Designing a minibinder against a Methylocystis blue copper protein

The target was the blue (type 1) copper domain-containing protein from Methylocystis.

Target sequence: MKSLLLSRRLSLTIGLAALAASPSALAEPAPTQINIEHYAFGPPELTVKAGEKVSFVNNDQIPHSVVVQAPNGETFRSKEQLDEGEAFNVVFSTAGEAAYFCDLHPGMRGKITVTK

Starting minibinder: SLLARAIYARANPSSEEVDELIVETGQQVAQEREEKREERRREGKGGEDEEEDEKFYKMLFKLAYKATKLARKGKYIEALIILIAVILALQ

Every structure and effect on binding here was computed, so each is a plausible guess rather than a measurement.

1. The first candidate, p.Gly26Asn/p.Glu38Phe/p.Phe61Thr/p.Gln91Asn, scored far below its parent, the starting design. Binder Phe61 had rested against target Tyr39, which binder Gly26 just grazed, while the other two positions had no lasting contact. The candidate could not be placed on the target with confidence, and no single substitution could be blamed.

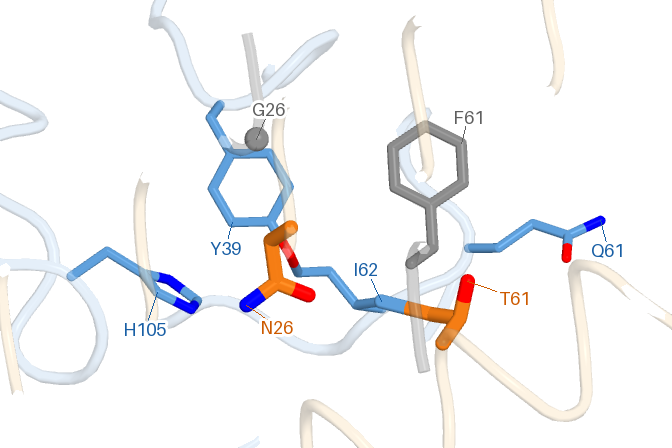
Substitutions p.Phe61Thr/p.Gly26Asn, with old side chains in gray, new ones in orange, and target Tyr39, Gln61, Ile62 and His105 in blue. Dashes in these pictures mark polar contacts in a single prediction; a bond that most other predictions lack is treated as absent in the text.

2. With p.Gln27His, the design came out far behind in the prediction. On the binder's second helix, Gln27 had lain against target Tyr39 and hydrogen-bonded to its backbone. Histidine left no reliable binding arrangement, perhaps because its stiff ring could not reach that backbone as a flexible side chain could.

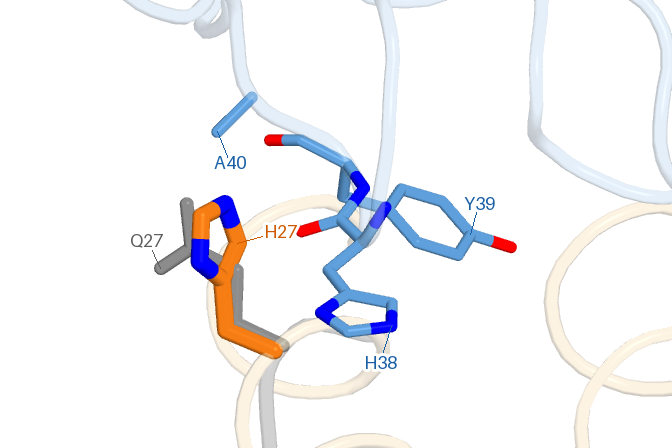
Substitution p.Gln27His, overlaid on the parent's pose beside target His38, Tyr39 and Ala40.

3. Next came p.Ala30Ile, and the modelled interface improved greatly. On the second helix, alanine had touched only target His38, whereas isoleucine also reached Tyr39, probably burying more ring surface. The binder shifted too: its Val23 left target Gly107 and Met108 for Tyr39, its Gln27 hydrogen bond moved to the backbone of target His38, and its Phe61 gained target Ile62. This candidate became the parent.

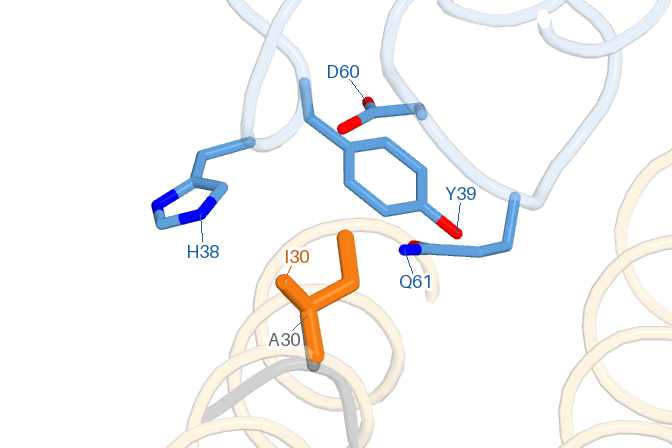
Substitution p.Ala30Ile near target His38, Tyr39, Asp60 and Gln61, with the earlier binder overlaid on the new pose.

4. The substitution p.Thr68Gln scored far below the parent. On the binder's third helix, Thr68 had nestled against target Leu104 and His105, hydrogen-bonding to the latter. Glutamine can also form hydrogen bonds, but it may have been too long for this spot, and no convincing complex emerged.

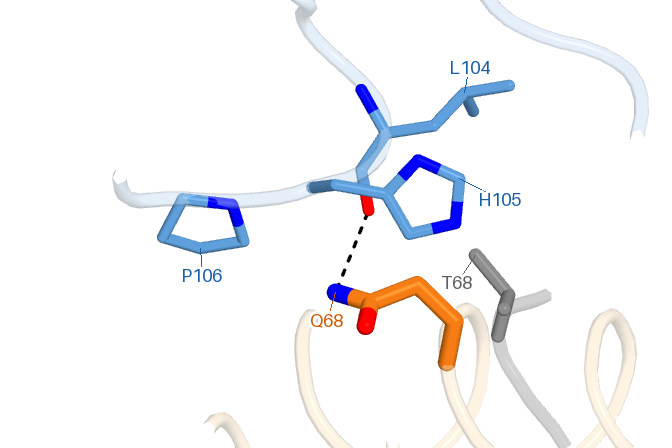
Substitution p.Thr68Gln beside target Leu104, His105 and Pro106.

5. In the binder's first helix, p.Ala4Gly came out about level with the parent. Neither residue made lasting contact with the target, which probably explained the indifference. The substitution was not carried forward.

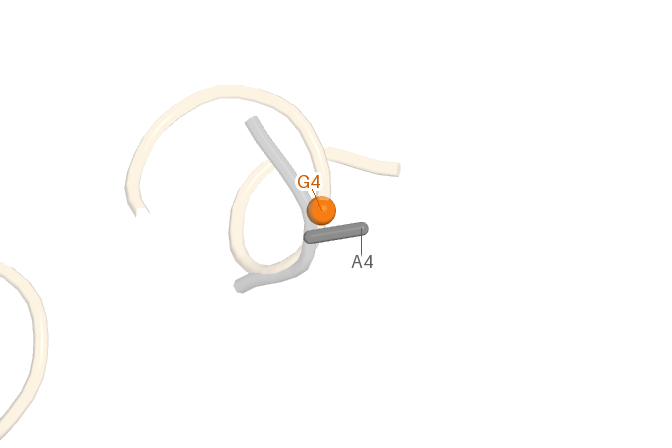
Substitution p.Ala4Gly, with no target residue near enough to be drawn.

6. After p.Arg72Lys, the modelled interface deteriorated sharply. From the third helix, arginine had lain across target Leu104 and Pro106. Lysine instead formed a salt bridge with target Asp103 and a hydrogen bond to its backbone, while binder Thr68 lost its packing against target His105. In this parent, the new polar contacts apparently did not repay the lost packing.

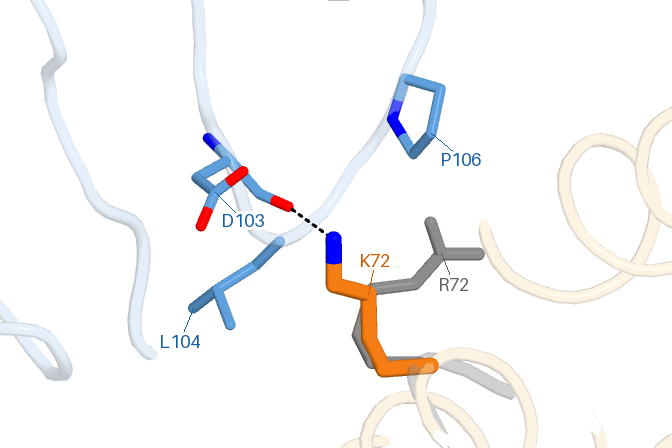
Substitution p.Arg72Lys with target Asp103, Leu104 and Pro106.

7. The candidate with p.Ala64Val fell far behind in the prediction. On the third helix, alanine had only brushed target Tyr39 and Ile62. Valine pressed against Ile62, but binder Thr68 lost its hydrogen bond to target His105, suggesting that the added bulk disturbed a more valuable contact one turn away.

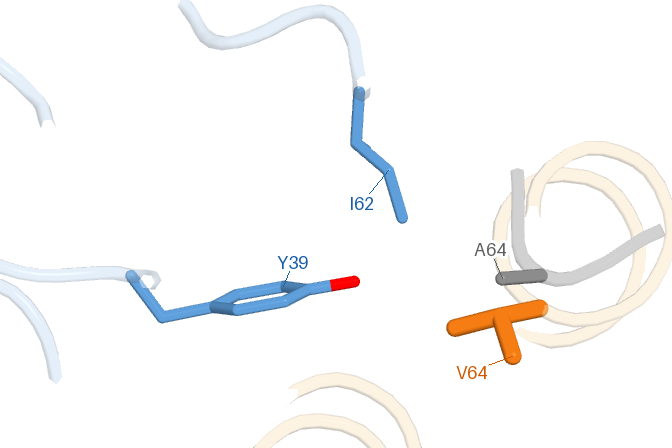
Substitution p.Ala64Val near target Tyr39 and Ile62.

8. Back on the second helix, p.Val23Ile scored above the parent. Valine had contacted target Tyr39, and isoleucine kept that contact while adding target His105. One extra carbon seemed enough to span the two rings, and this candidate became the parent.

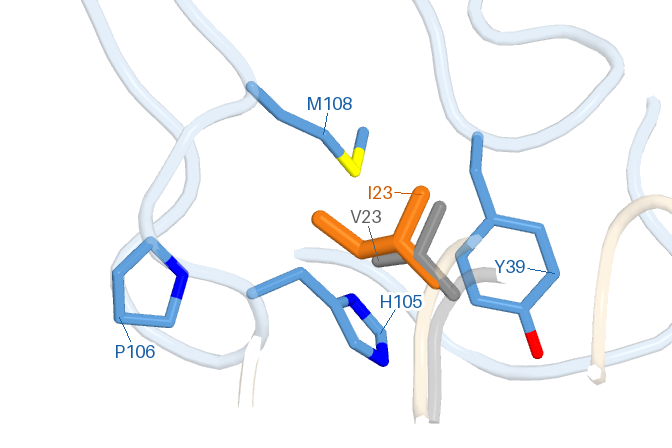
Substitution p.Val23Ile among target Tyr39, His105, Pro106 and Met108.

9. Combining p.Gly26Val/p.Ile30Met/p.Phe61Thr/p.Arg72Asn put the design far behind in the prediction. Binder Gly26 had skimmed target Tyr39, and binder Ile30 had covered target His38 and Tyr39. Binder Phe61 had met target Gln61 and Ile62, and binder Arg72 had met target Leu104. With all four altered, the binder had no dependable placement, and their effects could not be separated.

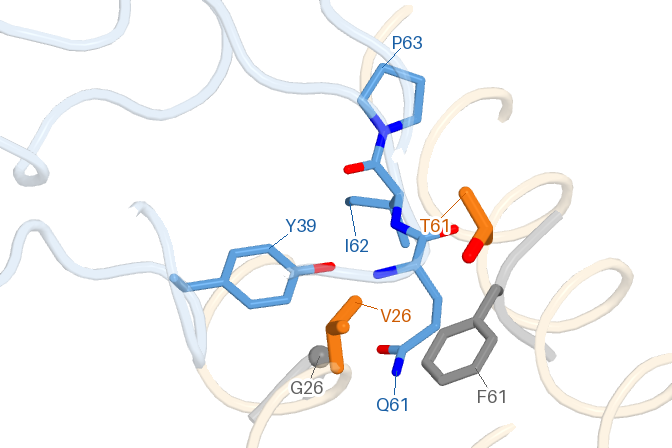
Substitutions p.Phe61Thr/p.Gly26Val, overlaid on the parent's pose near target Tyr39, Gln61, Ile62 and Pro63.

10. The set p.Gln27Arg/p.Tyr65Phe/p.Lys66Arg/p.Arg72Met scored far below the parent. Binder Gln27 had hydrogen-bonded to the backbone of target His38, and binder Tyr65 to target Gln81. Binder Arg72 had leaned on target Leu104, while binder Lys66 had no regular partner. The new complex was too uncertain for its contacts to explain the result.

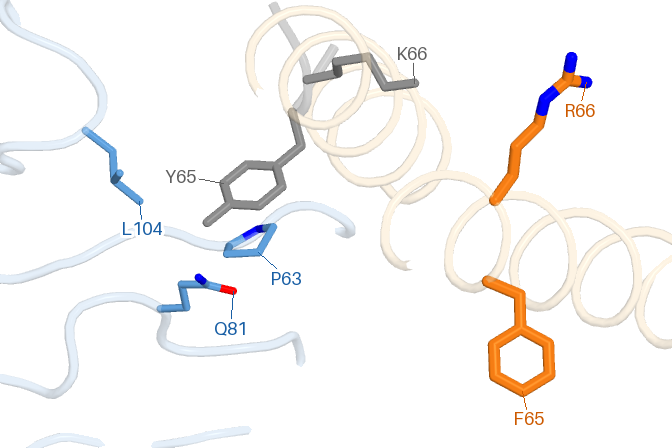
Substitutions p.Tyr65Phe/p.Lys66Arg, overlaid on the parent's pose beside target Pro63, Gln81 and Leu104.

11. With p.Ile23Lys, the modelled interface deteriorated greatly. Isoleucine had bridged target Tyr39 and His105, but lysine retained only Tyr39. A flexible, charged side chain was probably a poor replacement for a compact hydrophobic one between these rings.

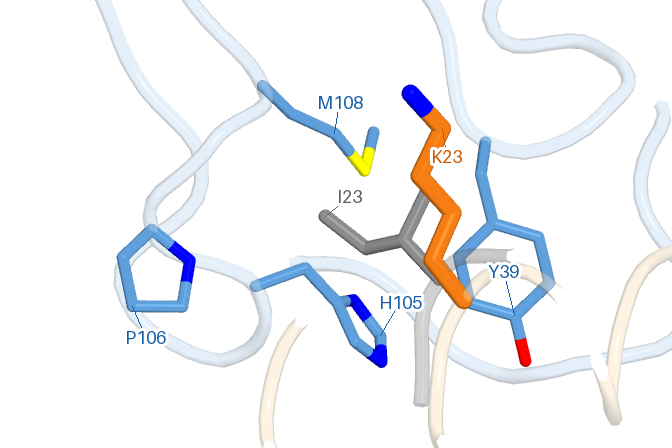
Substitution p.Ile23Lys among target Tyr39, His105, Pro106 and Met108.

12. On the second helix, p.Gly26Tyr came out far behind in the prediction. Glycine had made only glancing contact with target Tyr39, and with tyrosine no trustworthy complex was found. There was presumably too little room for a ring where the helix passed the target.

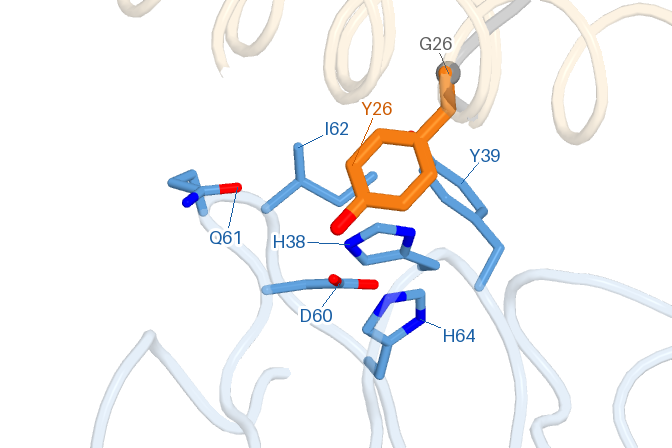
Substitution p.Gly26Tyr, overlaid on the parent's pose near target His38, Tyr39, Asp60, Gln61, Ile62 and His64.

13. The set p.Ala11Lys/p.Gln27Arg/p.Tyr65Phe/p.Arg72Lys scored above the parent and replaced it. Binder Arg27 hydrogen-bonded to the backbones of target His38 and Tyr39, where glutamine had bonded only to the first. Binder Phe65 gave up tyrosine's hydrogen bond to target Gln81, but stayed against target Pro63 and Gln81 and added Ile62 and Leu104. Binder Lys72 gained a salt bridge and a backbone hydrogen bond with target Asp103 and, unlike in candidate 6, kept target Leu104. Binder Asp19 moved from target Pro106 to His105 and the Gly107 backbone, while binder position 11 remained without a lasting contact. No substitution could take sole credit. Since two had also appeared in candidate 10 and another in candidate 6, their value seemed to depend on their company.

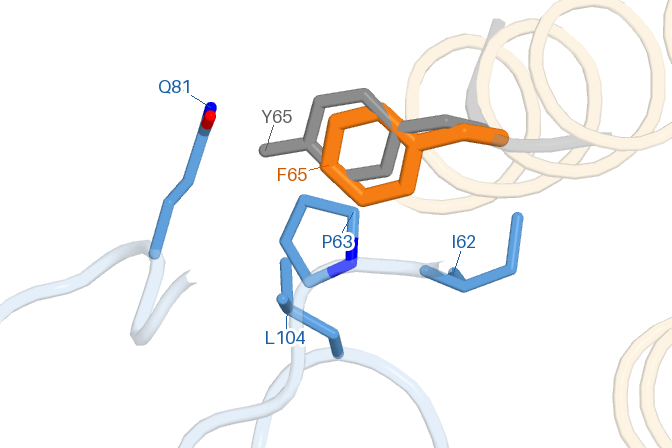
Substitution p.Tyr65Phe with target Ile62, Pro63, Gln81 and Leu104.

14. Under p.Ile23Val/p.Gly26Val/p.Arg27Gln/p.Ile30Asn, the modelled interface deteriorated severely. All four binder positions had faced target Tyr39, with Arg27 bonding to the target backbone. The binder's placement became uncertain, plausibly because this helix face lost hydrophobic surface and hydrogen bonding while gaining bulk at its glycine.

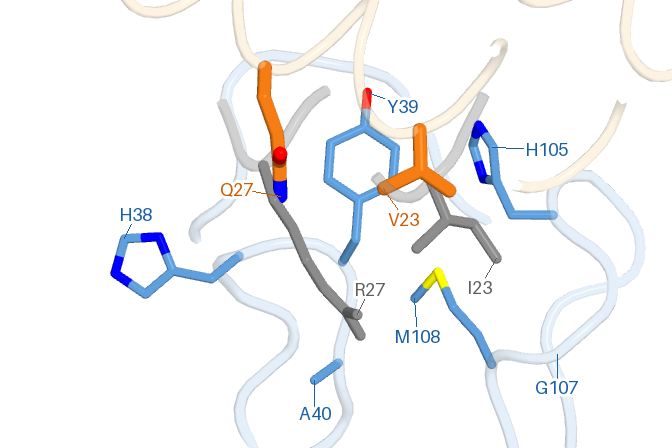
Substitutions p.Ile23Val/p.Arg27Gln near target His38, Tyr39, His105 and Gly107.

15. The candidate carrying p.Asp19Glu/p.Gly26Asp/p.Ala64Ile/p.Phe65Pro scored far below the parent. Binder Asp19 had bonded to the backbone of target Gly107, binder Gly26 and Ala64 had grazed the target, and binder Phe65 had covered the patch around target Pro63. No credible complex remained. Proline may have distorted the third helix, or the enlarged side chains may have crowded the interface.

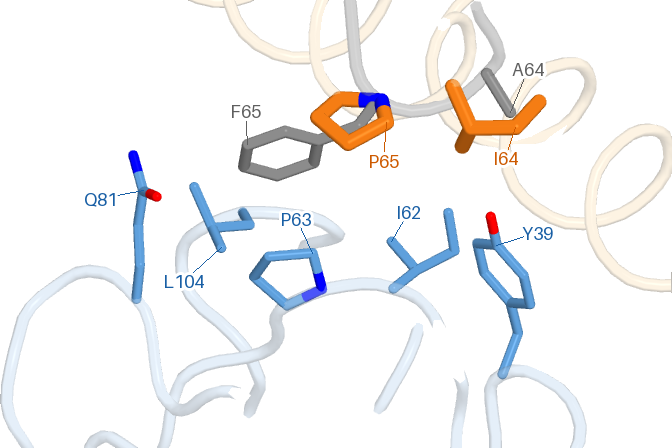
Substitutions p.Phe65Pro/p.Ala64Ile, overlaid on the parent's pose near target Tyr39, Ile62, Pro63, Gln81 and Leu104.

16. Together, p.Asp19Tyr/p.Ile23Val/p.Ile30Met/p.Phe61Trp came out far behind in the prediction. Binder Tyr19 traded target His105 and the Gly107 hydrogen bond for Pro106, binder Val23 no longer reached target Gly107, and binder Lys72 lost its salt bridge. Binder Met30 added target Asp60, and binder Trp61 kept phenylalanine's partners. The lost polar contacts may have outweighed any added packing.

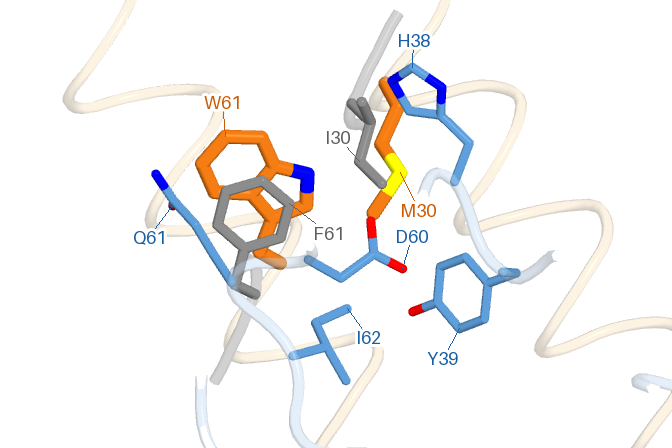
Substitutions p.Ile30Met/p.Phe61Trp beside target His38, Tyr39, Asp60, Gln61 and Ile62.

17. With p.Ala64Lys, the design scored far below the parent. Alanine had lightly touched target Tyr39 and Ile62, whereas lysine left the binder without a reliable position. As with valine, size was the likely problem, here perhaps compounded by a charge beside hydrophobic residues.

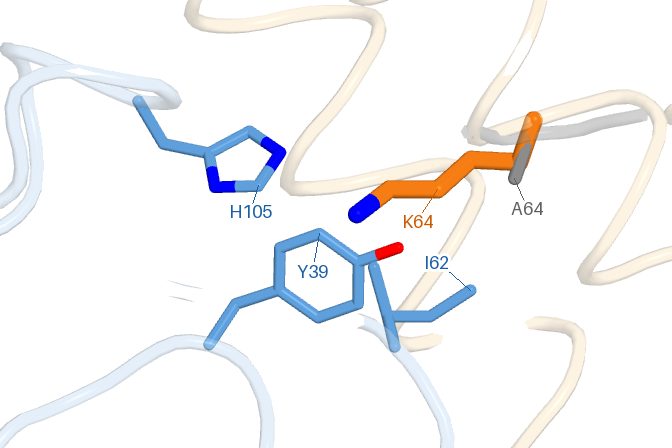
Substitution p.Ala64Lys, overlaid on the parent's pose near target Tyr39, Ile62 and His105.

The best design overall was candidate 13, which carried p.Ala11Lys/p.Val23Ile/p.Gln27Arg/p.Ala30Ile/p.Tyr65Phe/p.Arg72Lys. It scored far above the starting design, and its interface was predicted with confidence.

Final sequence: SLLARAIYARKNPSSEEVDELIIETGRQVIQEREEKREERRREGKGGEDEEEDEKFYKMLFKLAFKATKLAKKGKYIEALIILIAVILALQ

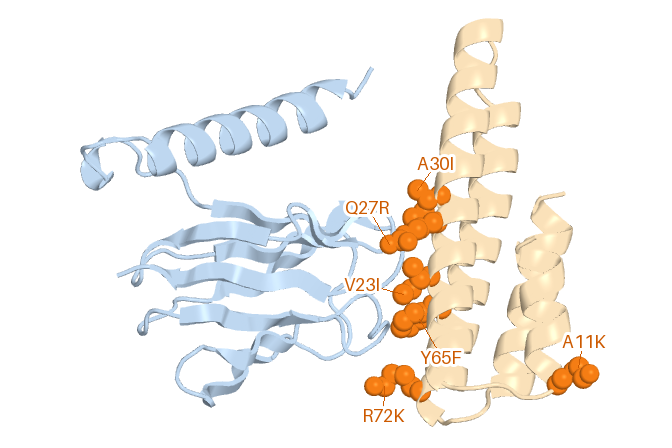
The final complex, with the target in pale blue, the binder in pale orange and the side chains that differ from the start as orange spheres.

So what did this target want from a binder? On the second helix, the predictions favored branched hydrophobic side chains around target Tyr39, with binder Ile30 also covering target His38 and binder Ile23 reaching target His105. Between them, they favored a flexible hydrogen-bond donor to the target backbone, Arg27 in the best design, while binder Asp19 held the backbone of target Gly107.

On the third helix, the favored design set the binder's aromatic Phe61 and Phe65 around target Ile62, and its short, polar Thr68 against target Leu104 and His105. Binder Lys72, paired with target Asp103, was favored only in a combination where it also kept contact with target Leu104.

The predictions argued against enlarging binder Gly26 or Ala64, and against lysine at binder position 23, histidine at 27 or glutamine at 68. They also suggested weighing each new contact against those it displaced, especially along the target loop from Asp103 to Gly107.